The target is a bacterial PqqD family protein.

Target sequence: MKWAARYASAMSDALSLTSHLRVPEGVLSHNLQGEEVILNLNTGVYFGLDPIGTRIWHLIHEHQSLRKVLDRLLEEYAVAEVPCAQDLLDLVARMRKKGLVDIGDGTAP

Starting nanobody, numbered sequentially along the chain: QWQLVESGGGLVQAGGSLRLSCTASGFPGPIDLMGWYRQTAGNEREWVAFIFDDGVTYYADSVKGRFTISRDNAKNTVYLQMNSLKPEDTAVYYCAALAAGERELSWGQGTPVTVSS

Here is the predicted structure of the unmutated complex.
């Protein structure tokens, strides 16, 4: 019986600042005329990023940890922590809905 | 009205080569990305190779080392050189392109490739 594995998976999928992200295979990004574009070649989905979104995308690759990404944003921008965290989580939720990121287990290098 | 026109498909024996080409015409501006998908019967399309306007390329693992993508930006043409073909490469090959400012790929009508054993 695999009911316990199903429940554990559902509980672990919630997005929070403790989440670690990974980028699925076939998800690429490229700078197109000064704007970063993320594309999922498996689905054909495109997701354009403004300059702040582009920075967040790069920080996700560098740190994978949303807590660390937030800390770096607070260092780099004059913003309040609570609104910044909400904007970050909202952006990542949209990326996840588009298949551009997944929740990882925190073992990324 | 813009369009993508593929050519170069056909029948070839395993181990052989084919070169596909695709020309984009009538696009409203520069083409940022050109490439190829393929589709076998009963399956969804899968990406094969892509090339950006600056020459950066990407290949699916199943074709690395056998297929080469290139483009001629002056002609808005992308090429797929397919070497060491296998029966598993049999599919309809579709050209795809992303014009500057667009958020969706444009597709060609497809060109069939059959690799016999």
């Amino acid at each position: 019986m695999k009911w316990a594995a199903r429940y554990a998976s559902a509980m672990s999928d919630a997005l929070s600042l403790t989440s670690h992200l990974r980028v699925p295979e076939g998800v690429l990004s490229h700078n197109l005329q000064g704007e970063e574009v993320i594309l999922n070649l498996n689905t054909g989905v495109y997701f354009g990023l403004d300059p702040i979104g582009t920075r967040i995308w790069h920080l996700i690759h560098e740190h994978q940890s949303l807590r660390k990404v937030l800390d770096r944003l607070l260092e780099e921008y004059a913003v309040a922590e609570v609104p910044c965290a909400q904007d970050l989580l909202d952006l990542v939720a949209r990326m996840r809905k588009k298949g551009l990121v997944d929740i990882g287990d925190g073992t990324a290098p | 009205q813009w369009q993508l026109v593929e050519s170069g498909g056909g029948l070839v024996q395993a181990g052989g080569s084919l070169r596909l080409s695709c020309t984009a015409s009538g696009f409203p501006g520069p083409i940022d990305l050109m490439g190829w998908y393929r589709q076998t019967a009963g399956n969804e399309r899968e990406w094969v190779a892509f090339i950006f306007d600056d020459g950066v390329t990407y290949y699916a693992d199943s074709v690395k080392g056998r297929f080469t993508i290139s483009r001629d930006n002056a002609k808005n043409t992308v090429y797929l050189q397919m070497n060491s073909l296998k029966p598993e490469d049999t599919a309809v090959y579709y050209c795809a392109a992303l014009a500057a400012g667009e958020r969706e790929l444009s597709w060609g009508q497809g060109t069939p490739v059959t690799v016999s054993s």

Every structure and effect described here comes from computed predictions of the interface, not from measurement.

The first mutant combines L33W in the binder's CDR1 with F52I and Y58D in CDR2. In the starting design, our initial template, L33 grazes target L39, F52 lies against target H30, L32 and L39, and Y58 rests on target L28. Following these substitutions, predicted binding is reduced. No reliable pose emerges, so I can only suspect that losing two aromatic rings, or crowding position 33, spoils the fit to this largely hydrophobic surface.

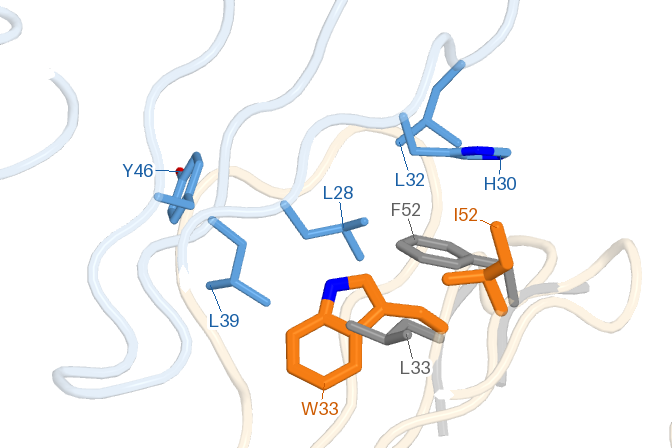
F52I and L33W, with old side chains in gray, new ones in orange, and target L28, H30, L32, L39 and Y46 in blue. Each close-up shows one of several predicted models, with close polar atoms joined by dashes; the description keeps to bonds found in a majority of the models.

V56I enlarges a CDR2 valine that leans on target H30. Once it is in the sequence, affinity is expected to be essentially unchanged, and the template stays. The isoleucine makes no consistent contact with the target, which suggests that the valine's contribution is small.

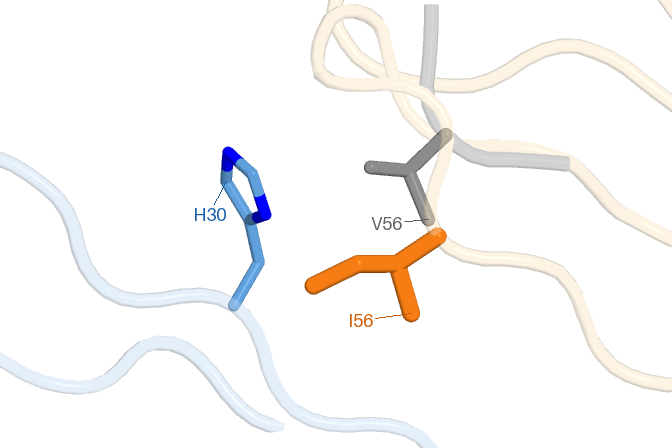
V56I beside target H30.

D54F, Y58F and L98F put phenylalanines into CDR2 and CDR3. In the template, D54 hydrogen-bonds to target H30, Y58 meets target L28, and L98 sits against target Y46. This mutant's predicted affinity seems lower than the template's. Its placement is uncertain, so the contacts cannot tell us which substitution is responsible.

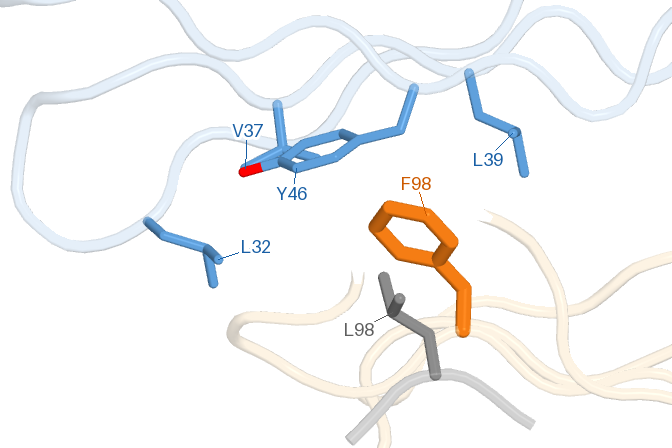
L98F with target L32, V37, L39 and Y46.

L33R, F50K and F52Y make three nonpolar side chains more polar: L33 near target L39, F50 of CDR2 on target L41, and F52 over target H30, L32 and L39. When introduced into this binder, they impair predicted binding. There is no dependable pose, but bringing two positive charges up against leucines is a plausible cost, since charged groups shed their water reluctantly.

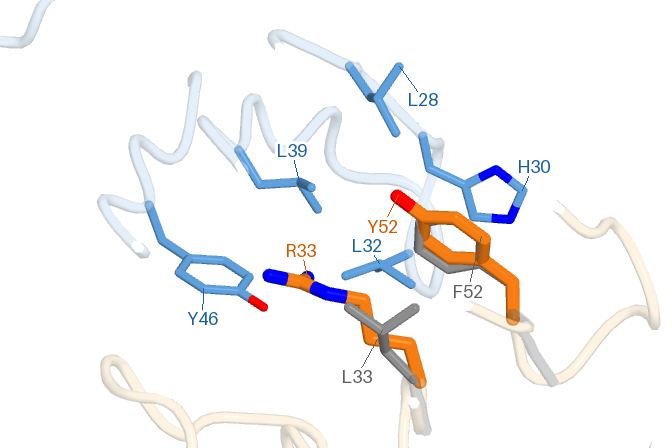
F52Y and L33R, laid onto the template's pose, near target L28, H30, L32, L39 and Y46.

Next come F50I, D54T and R103L, replacing the ring on target L41, the hydrogen-bond partner of target H30, and a CDR3 arginine that only brushes target Y46. Following these changes, modelled binding is weakened. The binder cannot be placed with confidence, and the cause remains unresolved.

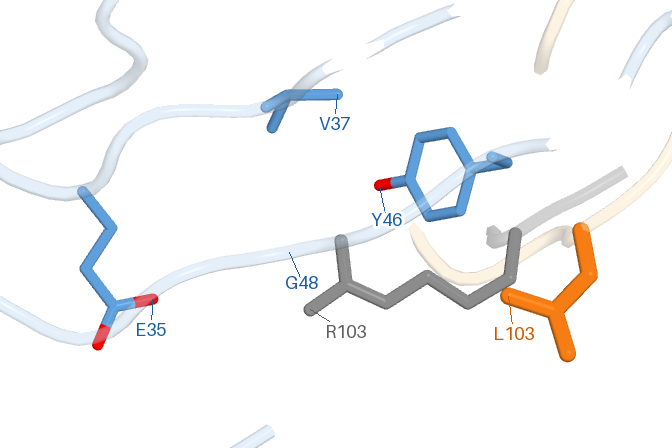
R103L with target E35, V37, Y46 and G48.

F52V and Y58H alter the rings that cover target H30, L32, L39 and L28, while L105Y changes a CDR3 residue with no stable contact. Once all three are in the sequence, affinity is predicted to be lower. No convincing complex forms. Valine may be too short to span the patch that F52 covers, though it is not tested alone.

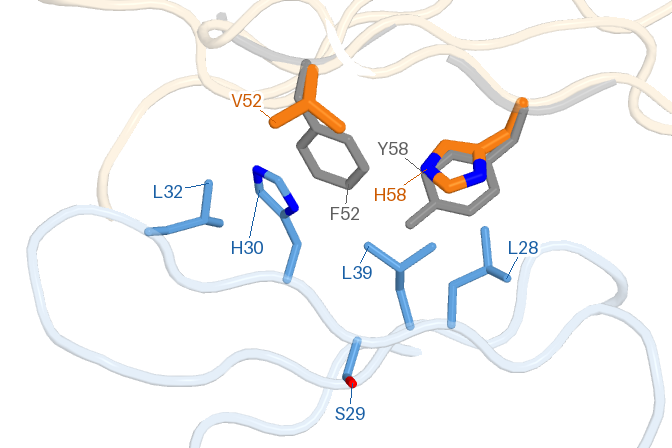
F52V and Y58H, laid onto the template's pose, with target L28, S29, H30, L32 and L39.

F52T, Y58R and L105I revisit the same two packing rings and the same unengaged leucine. Compared with the template, this mutant appears to have lower computed affinity. The pose is again unreliable. Every mutant so far with a smaller residue at binder position 52 has lost ground, hinting at a need for bulk there, but each also changes Y58.

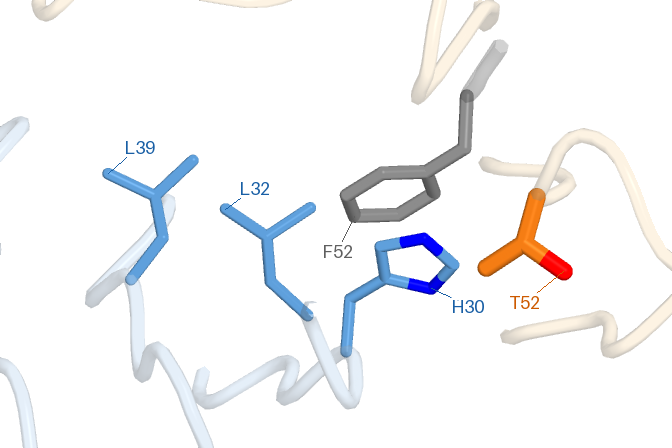
F52T facing target H30, L32 and L39.

D54T now comes alone, replacing the aspartate that hydrogen-bonds to target H30. When introduced into the template, it has no appreciable effect on predicted binding and is not kept. The threonine only skims H30, while binder R103 settles onto target Y46. The hydrogen bond seems either dispensable or offset by that new contact, so the earlier loss with F50I, D54T and R103L probably involves the other substitutions.

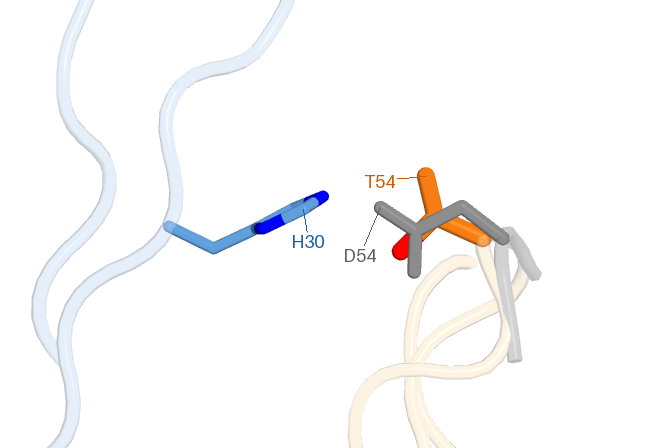
D54T beside target H30.

F52W enlarges the CDR2 ring that lies on target H30, L32 and L39. Following this substitution, predicted binding is greatly enhanced, and the mutant becomes the template. The tryptophan itself packs against H30 alone, but elsewhere the binder's framework Y37 now presses on target L41 and its R103 on target Y46. Local contacts therefore do not explain the gain. My inference is that the larger indole seats the whole binder more favorably.

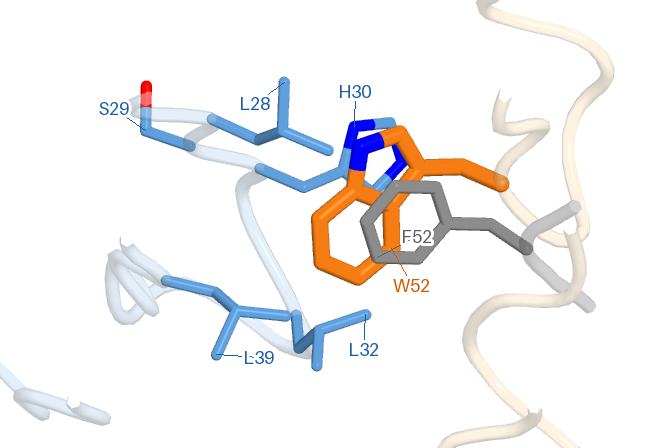
F52W with target L28, S29, H30, L32 and L39.

On this W52 template, F50W, Y58V and R103D are made together. F50 rests on target L41, Y58 lies on target L28 and hydrogen-bonds to the backbone of target S29, and R103 leans on target Y46. With these substitutions in the sequence, affinity is expected to be much lower. There is no trustworthy pose to inspect. Valine cannot reproduce the tyrosine's reach or its side-chain hydrogen bond, and a second tryptophan may crowd W52.

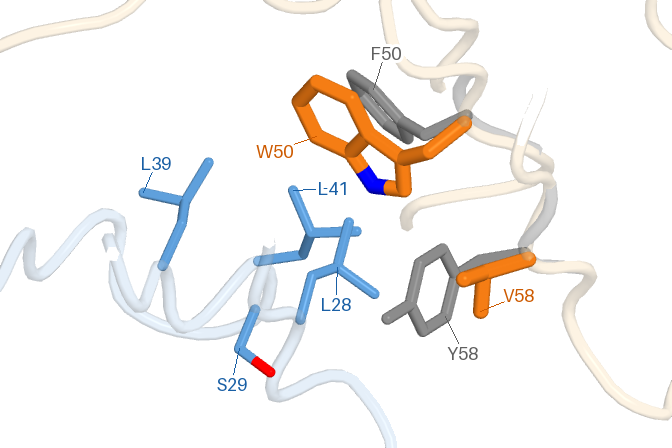
F50W and Y58V, laid onto the template's pose, near target L28, S29, L39 and L41.

D53E lengthens a CDR2 residue that grazes target H30, and comes with Y58H and R103E, at the contacts with target L28, S29 and Y46. The mutant's predicted affinity looks about the same as the template's, so the template stands. Binder H58 still meets L28 but lacks the bond to S29, and binder E103 still lies on Y46. Reversing the charge at 103 may be tolerated because both side chains offer a nonpolar stem to the ring.

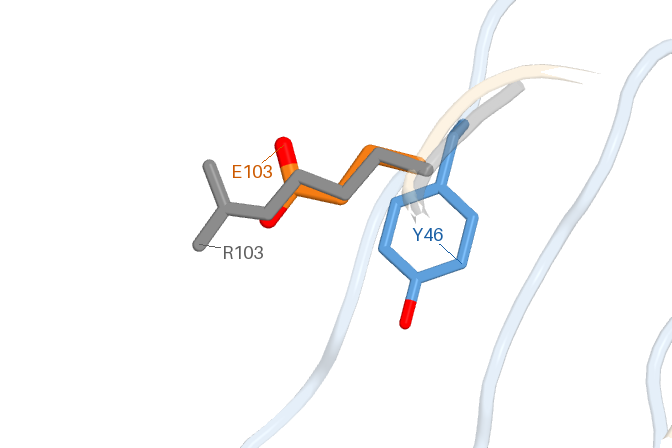
R103E beside target Y46.

L33I, W52Y and D54L change a leucine that now rests on target L28, along with the tryptophan and aspartate that both engage target H30. When introduced together, they severely impair modelled binding. No pose is well defined. Given how much W52 brings on its own, its removal is the likeliest cause, although the other two may contribute.

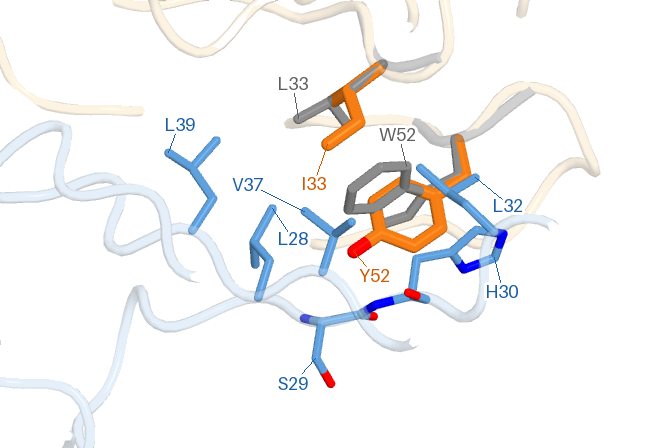
W52Y and L33I, laid onto the template's pose, with target L28, S29, H30, L32, V37 and L39.

L98V shortens the CDR3 leucine that sits against target Y46. Following this single substitution, predicted binding is sharply reduced. The valine scarcely reaches Y46, and binder D32 in CDR1 loses its packing against target L32. With the rest of this template unchanged, the shorter side chain apparently loosens the interface beyond its own site.

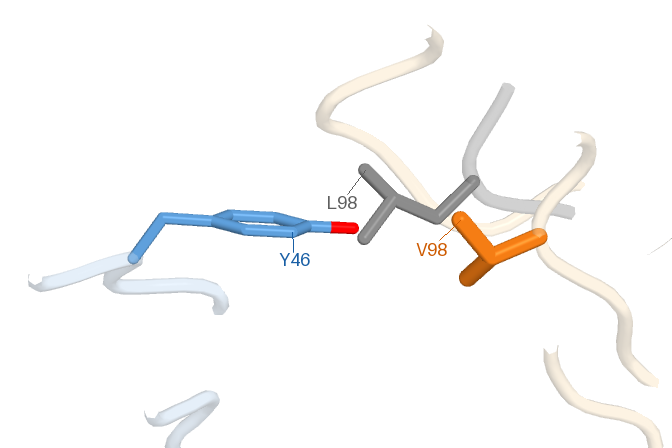
L98V beside target Y46.

D53E, L98V and R103E are now combined, replacing the aspartate that grazes target H30 and the leucine and arginine that lie on target Y46. Once these are in the sequence, affinity is predicted to be higher, and all three join W52 in the template. Binder E103 forms a salt bridge with target K98 and a main-chain hydrogen bond with the backbone of Y46. Binder V98 packs against Y46, while E53 only brushes target L32. Elsewhere, binder D32 gains packing and a hydrogen bond with Y46, and W52 reaches target V37. In exchange, binder W47 leaves target G26, and Y58 loses its bond to target S29.

The effects do not seem to add simply, since L98V alone is very damaging and the other two are neutral alongside Y58H. Perhaps the smaller valine lets CDR3 sit closer to the target strand when a glutamate is there to hold it, but no single substitution can take the credit.

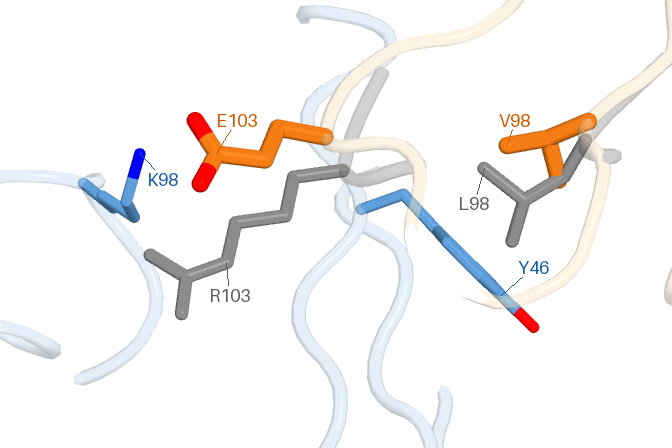
R103E and L98V with target Y46 and K98, the old binder laid onto the new pose.

D32E extends the CDR1 aspartate that touches target L32 and both packs against and hydrogen-bonds to target Y46. Its computed affinity is seemingly level with the template's, and it is not carried forward. The glutamate keeps the L32 contact and the hydrogen bond but gives up the packing on Y46, while binder F50 picks up target L39. These small changes plausibly cancel.

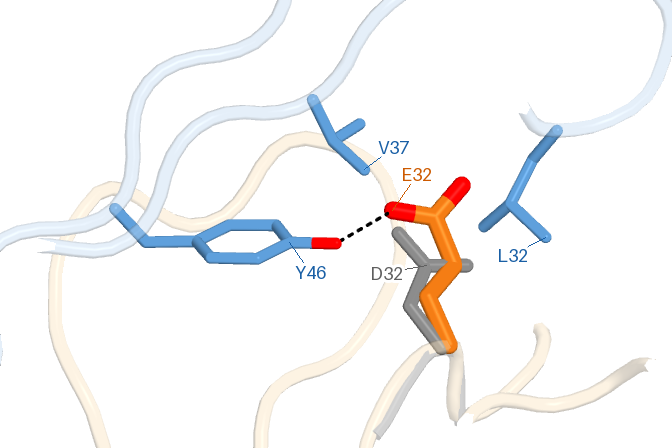
D32E with target L32, V37 and Y46.

W52N, Y58V and L105Q replace three packing residues. W52 covers target H30, L32, V37 and Y46, and Y58 sits on target L28. L105 by now lies against target L39 and G44, with a hydrogen bond between its backbone and that of G44. When introduced into this binder, the substitutions strongly impair predicted binding. No credible pose remains, probably because so much nonpolar surface is removed at once, though the individual costs cannot be separated.

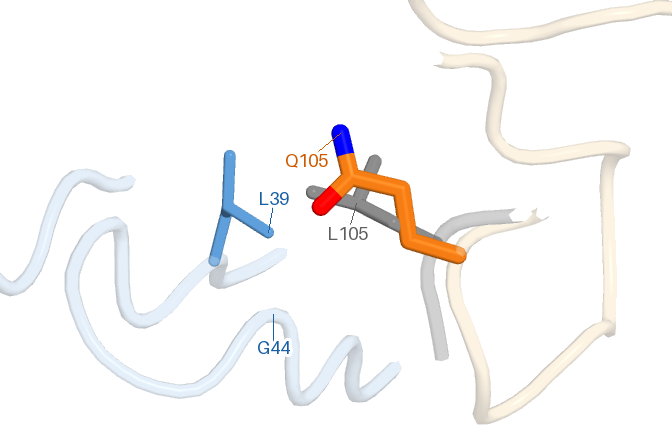
L105Q, laid onto the template's pose, near target L39 and G44.

D32V, F50V and E53L change the aspartate on target L32 and Y46, the ring on target L41, and the glutamate that skims target L32. Following these substitutions, predicted binding is practically unaltered, and the template is retained. Both valines keep their predecessors' packing partners, although the hydrogen bond to Y46 is gone, and L53 remains marginal. Binder L33 gains target L39 as W52 loses target L32. Nonpolar contact seems sufficient at binder positions 32 and 50, at least in this combination.

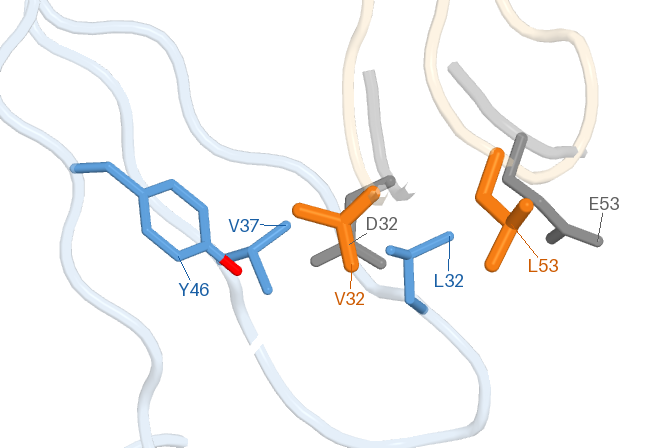
D32V and E53L with target L32, V37 and Y46.

The best design overall carries F52W, D53E, L98V and R103E. It is predicted to bind far better than the starting nanobody, with moderate confidence in the modelled interface.

Final sequence: QWQLVESGGGLVQAGGSLRLSCTASGFPGPIDLMGWYRQTAGNEREWVAFIWEDGVTYYADSVKGRFTISRDNAKNTVYLQMNSLKPEDTAVYYCAAVAAGEEELSWGQGTPVTVSS

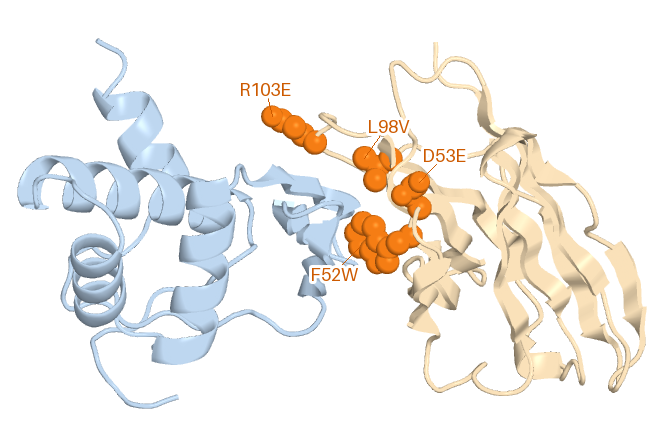
The whole final complex, with the target in pale blue, the binder in pale orange, and side chains that differ from the start as orange spheres.

For this target, the predictions favor a binder that covers the largely hydrophobic face of its strands. The clearest preference is for tryptophan at binder position 52, spanning target H30, L32, V37 and Y46. Around it, binder W47 and F50 lie on target L41, Y37 hydrogen-bonds to the backbone of that leucine, and Y58 covers target L28. A ring at 58 looks the safer choice, although that position is never changed alone.

In CDR3, the predictions favor V98 and E103 together, as obtained alongside E53. The valine meets target Y46, the glutamate pairs with target K98, and the backbones of E103 and L105 bond to those of target Y46 and G44, with L105 also giving nonpolar cover to target L39. There is more latitude at binder positions 32, 50, 53, 54 and 56, each of which accepts another side chain in at least one setting. The changes to avoid are shortening L98 by itself and, on the less certain evidence of combined substitutions, shrinking residue 52 or placing charges at binder positions 33 and 50, against the target's leucines.